Mutating a minibinder against a putative low-complexity protein from Nostocales

We began with a 93-residue minibinder that laid several strands and a helix against its target, a putative low-complexity protein from Nostocales, or possibly one domain of it. Every structure and binding outcome here was predicted by a model, and none was measured at the bench.

The target: MVWEITAEELLERYADGERNFAGIKLAHYGLYGFRRSKYGRQLDLDGVVLRDINLRGAYLHEVYLIGADLTGADLGGICLQSCDLTGAIIRDANLFAANVTHSSFDKADLRGSHLDQMNAIFGHFWEVQMGTLDDAILIEADFRGAHIDNGMICRGMNLIWNTTMPNGTLFRGPQWGNGHDNR

The starting design: MTSIYRNDGRIYDEDGNLLYENLTEVEVPGRYIKRYRLTPRNKDSPPKRIELTQSQPAETPDEFLEDEIERLRKLADEDGYDLSVEVTDREAE

In the binder's first two strands, Ile11 and Tyr20 rested on the target's Trp176, while Asn7 and Asn22 hydrogen-bonded around its Gln117. Along the helix, Phe64 and Glu68 met the target's His102. The binder's Leu38, Ile50, Leu75, Asp79 and Tyr81 gathered around the target's Trp161. This was our first working design.

1. As a result of Leu38→Glu/Leu75→Val, much predicted affinity was lost. Both leucines, one in the third strand and one in the helix, had lain against the target's Trp161, and the mutant could not be placed with confidence. A charge and a shorter side chain probably made poor cover for that ring, though either could have been responsible.

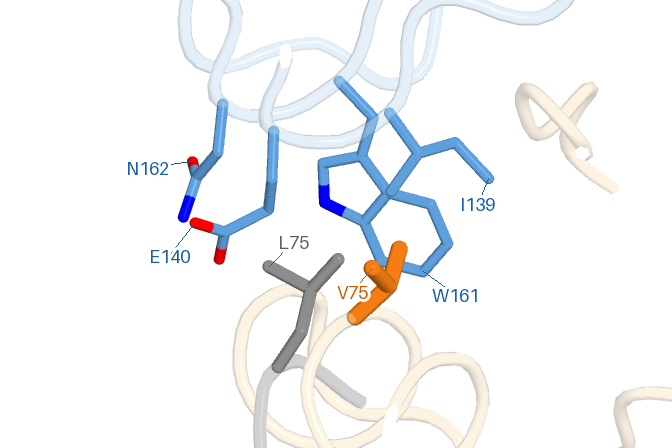
Leu75→Val near the target's Glu140, Trp161 and Asn162, with the old side chain gray, the new one orange and target residues blue. Each close-up shows one of several predicted models, with close polar atoms joined by dashes; only those that persist from model to model count as bonds in the text.

2. Binding after Asn7→Phe/Pro57→Glu/Asp67→Ser was predicted to be far weaker. Asn7 had hydrogen-bonded to the backbone of the target's Gln117, Pro57 in the fourth strand had rested on its Tyr59, and Asp67 in the helix had no lasting partner. No reliable binding mode emerged, so we could not apportion the loss.

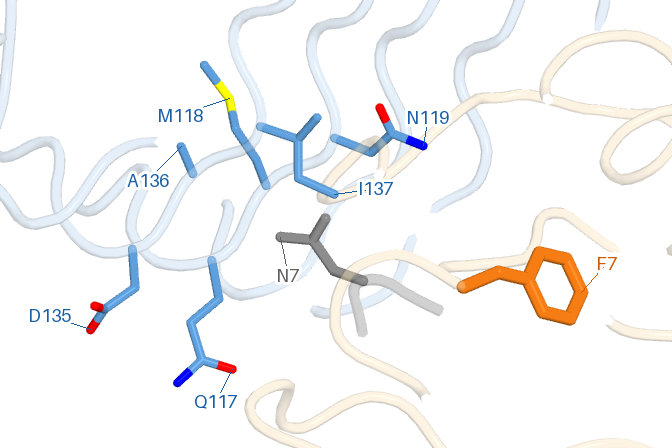
Asn7→Phe near the target's Gln117, Asn119 and Asp135.

3. Predicted affinity after Asn7→Glu/Gln54→Leu stood above that of the working design. Glu7 gave up the contacts with the target's Gln117 and Asn119. In the fourth strand, position 54 traded a hydrogen bond to the target's Asn119 for packing against its Ile137. That nonpolar pairing may have outweighed the lost polar contacts. We carried both mutations forward.

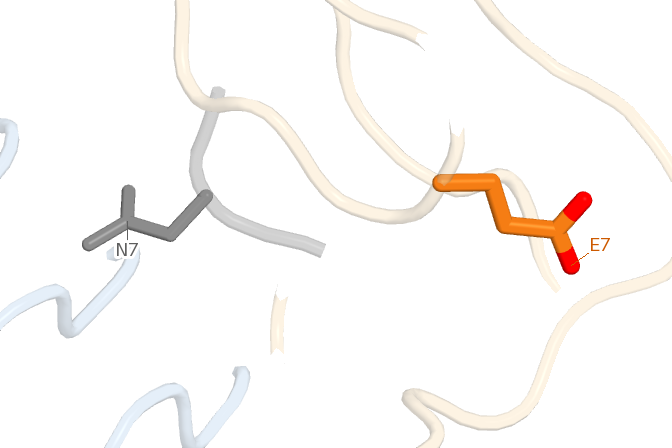
Asn7→Glu, with no target residue near enough to be drawn.

4. Against the target, the Pro57→Leu/Arg71→Phe/Asp79→Ser form was predicted to perform worse than the working design. Leu57 kept proline's partners, the target's Tyr59 and Cys79. In the helix, Phe71 stayed on the target's Phe122 and reached its Glu140, while Ser79 held its Trp161 but lost the salt bridge to its Arg172. The binder also shifted, pulling Leu72 off the target's Phe122, so the cost may have been spread across the interface.

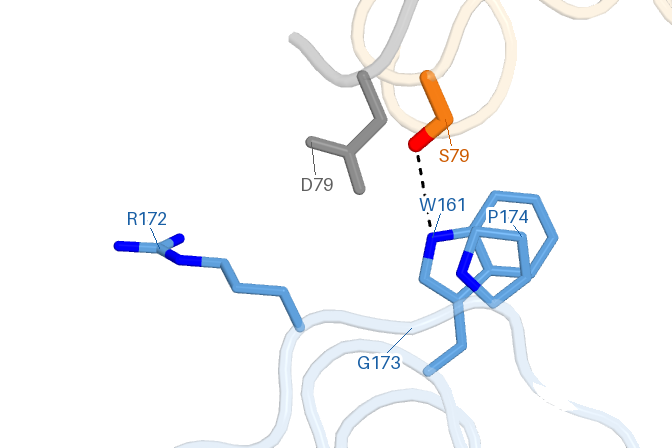
Asp79→Ser beside the target's Trp161, Arg172 and Pro174.

5. With Glu68→Lys/Arg71→Phe, the model predicted a large loss of affinity and found no dependable placement. Glu68 had only grazed the target's Thr101, His102 and Phe122, and Arg71 had leaned on that same phenylalanine. Both mutants carrying Phe71 had now fared poorly, but the charge reversal at 68 could also have mattered.

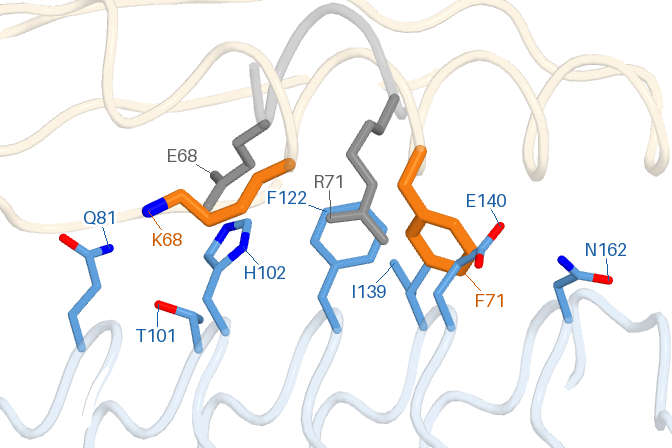
Glu68→Lys/Arg71→Phe near the target's Thr101, His102 and Phe122.

6. Modelled binding after Glu27→Asp/Leu75→Ala was weaker. Position 27, in the second strand, lost only a faint brush with the target's Gly57 and Gly77. Ala75 touched the target's Glu140 but no longer its Trp161 or Asn162, and the binder's Asp79 also stopped packing on the tryptophan. A methyl group was probably too small to replace leucine there.

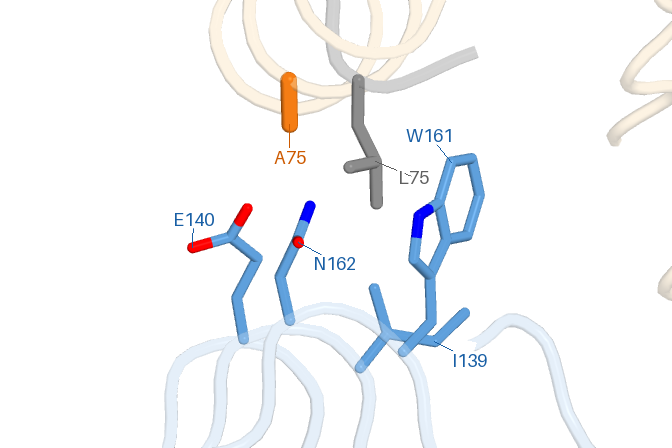
Leu75→Ala near the target's Glu140, Trp161 and Asn162.

7. Expected affinity after Asn22→Arg/Pro40→Phe stood far above that of the working design. Asn22, in the second strand, had by now been only skimming the target's Gln117. Arginine stretched along the target's Asp135, Ile137 and Trp176 and hydrogen-bonded to the Asp135 backbone. In the third strand, Pro40 had made no stable contact, whereas Phe40 settled on the target's Trp161 as the binder's Leu38 left it. Each larger side chain thus reached a tryptophan, and either or both could explain the gain. This became the working design.

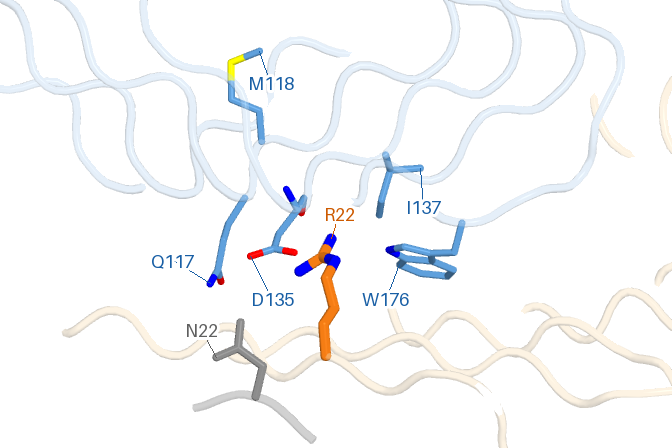
Asn22→Arg among the target's Gln117, Asp135, Ile137 and Trp176.

8. The Arg22→Lys/Glu25→Ala form was expected to do worse against the target than the working design. Lysine kept the charge, the backbone hydrogen bond and the contact with the target's Trp176, but missed its Ile137. Nearby, position 25 lost a slight touch on the target's Phe96. Arginine's broad, flat tip may have filled the site better than lysine's amine.

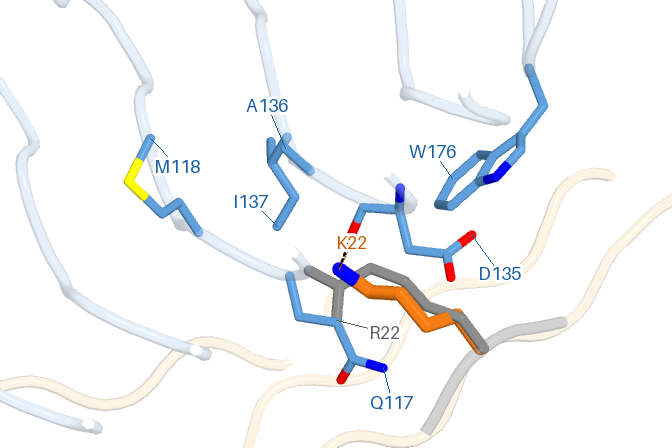
Arg22→Lys near the target's Asp135, Ile137 and Trp176.

9. As a result of Glu63→Lys/Asp79→Ser/Glu93→Ile, predicted affinity was gained. In the helix, Lys63 let go of the target's Tyr39. Ser79 kept aspartate's hydrogen bond to the target's Trp161 and packed against the ring, while losing the bond to its Asn162. Position 93, at the chain's end, had no regular partner before or after. These contacts did not clearly explain the gain, and Ser79 had also appeared in the weaker fourth mutant. We kept all three mutations.

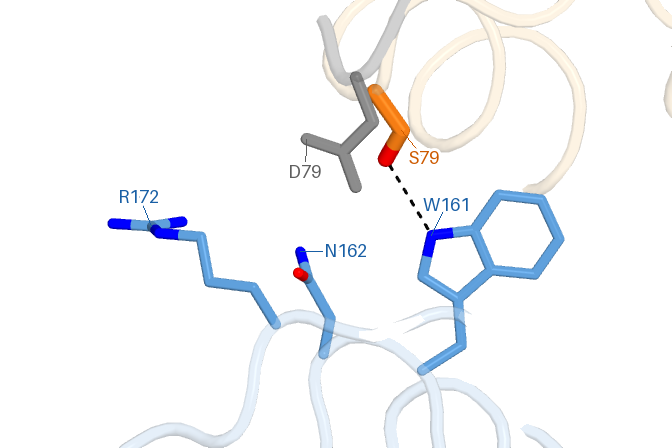
Asp79→Ser beside the target's Trp161, Asn162 and Arg172.

10. Binding after Ile11→Val/Phe64→Thr was computed to be weaker. Val11 still lay on the target's Trp176. Phe64 had spanned the target's His61, Gln81 and His102, whereas threonine offered just a hydrogen bond to His61, and the binder's Glu68 stopped packing on His102. The polar bond apparently did not repay the loss of a broad ring.

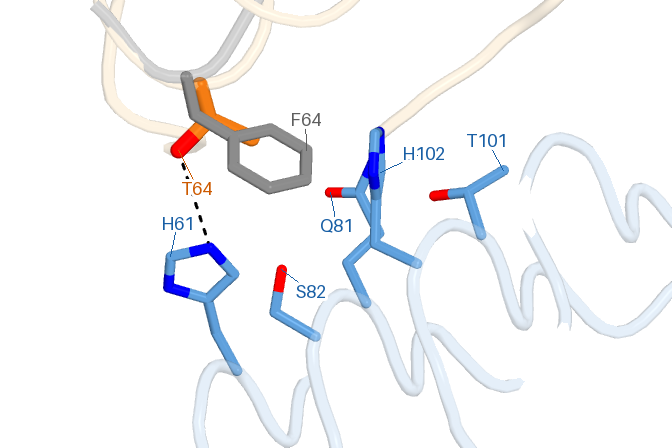
Phe64→Thr near the target's His61, Gln81 and His102.

11. Modelled affinity after Pro61→Met/Phe64→His stood below that of the working design. Pro61, in the loop before the helix, had rested on the target's His61, and methionine did not. His64 hydrogen-bonded to that histidine and touched the target's Glu62, but left its Gln81 and His102. A smaller, polar ring seemed unable to bridge the patch, although losing the proline may also have hurt.

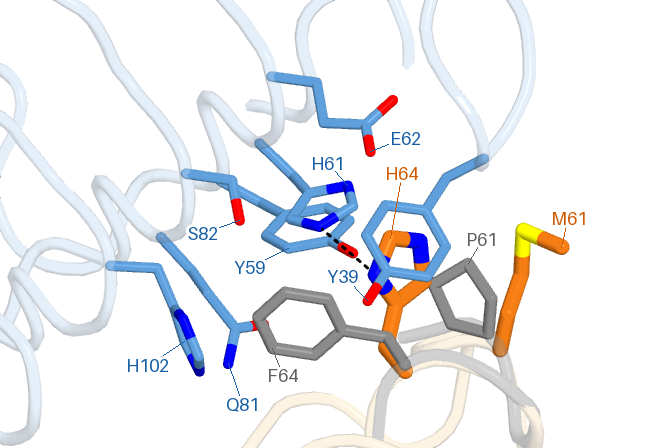
Pro61→Met/Phe64→His near the target's His61, Glu62, Gln81 and His102.

12. Against the target, the Glu27→Leu/Glu78→Asp form fared worse in prediction than the working design. Position 27 still hydrogen-bonded to the target's Arg56 through its own backbone, and position 78 in the helix lost only a marginal contact with the target's Asn162. The binder's Val26 slipped off the target's Ala97, but these small changes left the result largely unexplained.

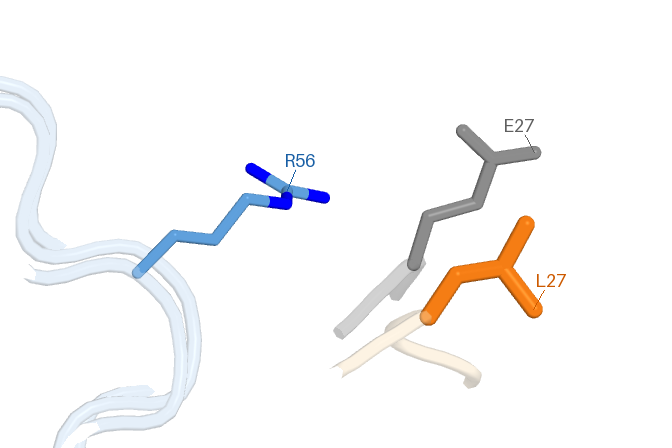
Glu27→Leu beside the target's Arg56.

13. Following Thr60→Ala/Leu75→Gln, a great deal of computed affinity was lost. Ala60, in the loop, came to rest on the target's Tyr59, which threonine had scarcely reached. Gln75 kept leucine's contacts with the target's Glu140 and Trp161, added its Ile139 and hydrogen-bonded to its Asn162. Elsewhere, the binder's Ile50 left the target's Leu159. New contacts did not guarantee a better prediction, perhaps because burying an amide meant stripping away its water.

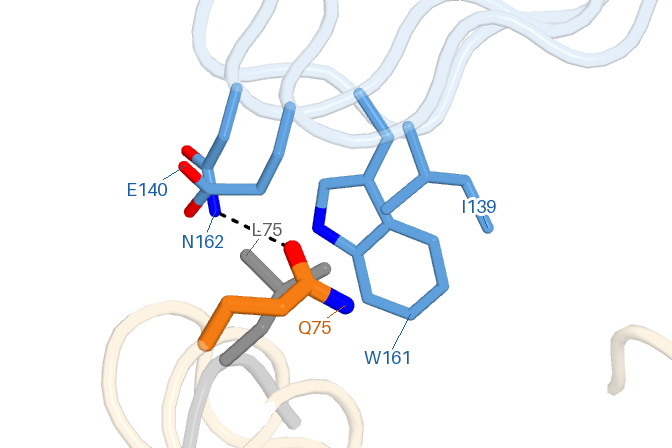
Leu75→Gln among the target's Ile139, Glu140, Trp161 and Asn162.

14. Binding after Arg22→Met/Gln56→Asp/Phe64→Ser was expected to be much weaker. Methionine still touched the target's Asp135 and Ile137, but lost its Trp176 and arginine's hydrogen bonds to the Gln117 and Asp135 backbones. Asp56, in the fourth strand, dropped the hydrogen bond to the target's Gln81, and Ser64 held nothing consistently. The binder's Ile50 also left the target's Leu159 and Trp161, so several anchors probably loosened together.

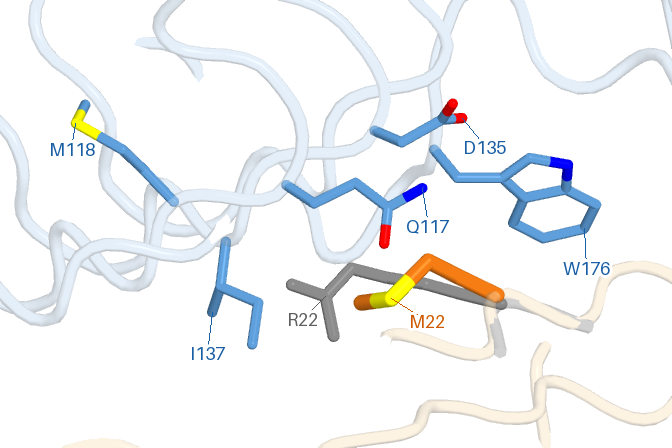
Arg22→Met near the target's Gln117, Asp135, Ile137 and Trp176.

15. Predicted affinity after Tyr20→Arg/Leu75→Ile stood far below that of the working design. Arg20 replaced tyrosine's hydrogen bond to the target's Asp135 with a salt bridge and stayed on its Met157 and Trp176. Ile75 kept the target's Glu140 and Trp161 but exchanged its Asn162 for Phe122, while the binder's Glu68 lost the target's His102. Isoleucine's branching close to the backbone may have reseated the helix, or arginine may have been a poor substitute for the aromatic ring.

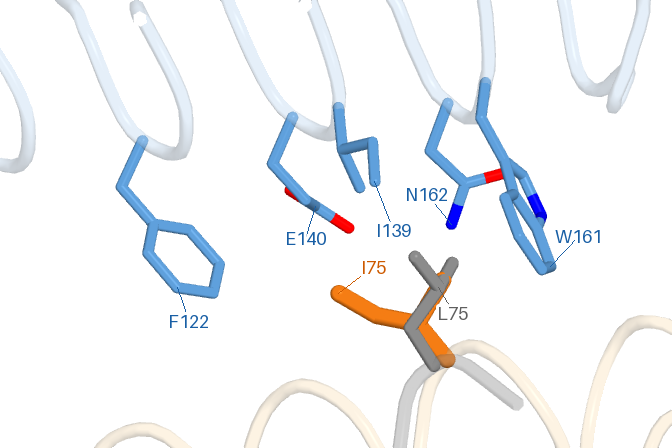
Leu75→Ile near the target's Phe122, Glu140, Trp161 and Asn162.

The best design overall was therefore the ninth mutant, carrying Asn7→Glu/Asn22→Arg/Pro40→Phe/Gln54→Leu/Glu63→Lys/Asp79→Ser/Glu93→Ile. Its interface was modelled with confidence, and it was predicted to bind far better than the starting design.

The final design: MTSIYREDGRIYDEDGNLLYERLTEVEVPGRYIKRYRLTFRNKDSPPKRIELTLSQPAETPDKFLEDEIERLRKLADESGYDLSVEVTDREAI

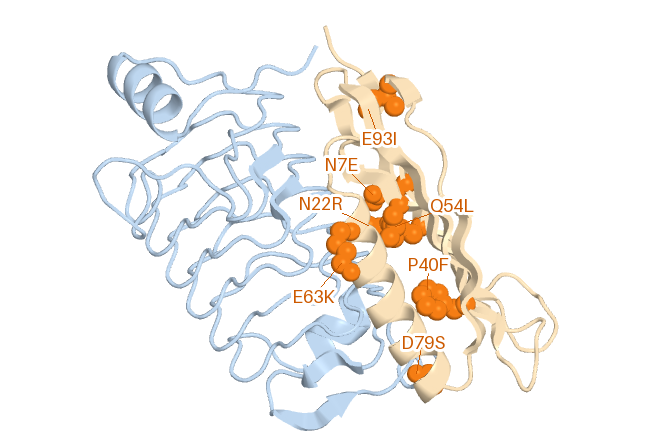
The whole final complex, with the target pale blue, the binder pale orange and the side chains that differ from the start as orange spheres.

So what did this target want? Because mutations always came in groups, our answer is an inference. The predictions favored covering the target's Trp161 with nonpolar and aromatic side chains, here the binder's Phe40, Ile50, Leu75 and Tyr81, with serine or aspartate at 79 supplying a hydrogen bond. Around the target's Trp176 they favored the binder's Ile11, Tyr20, Leu52 and Arg22, the last long enough to pack widely while bonding to the target's backbone. They also favored a large, nonpolar ring at binder position 64, across the target's His61, Gln81 and His102, supported by the binder's Gln56, Pro61, Glu68 and Arg71.

The predictions argued against smaller, β-branched or polar replacements for the binder's Leu75, smaller or polar ones for Phe64, lysine or methionine at 22, and phenylalanine at 71. Above all, they favored keeping close packing intact, even where a substitution offered a new hydrogen bond or salt bridge.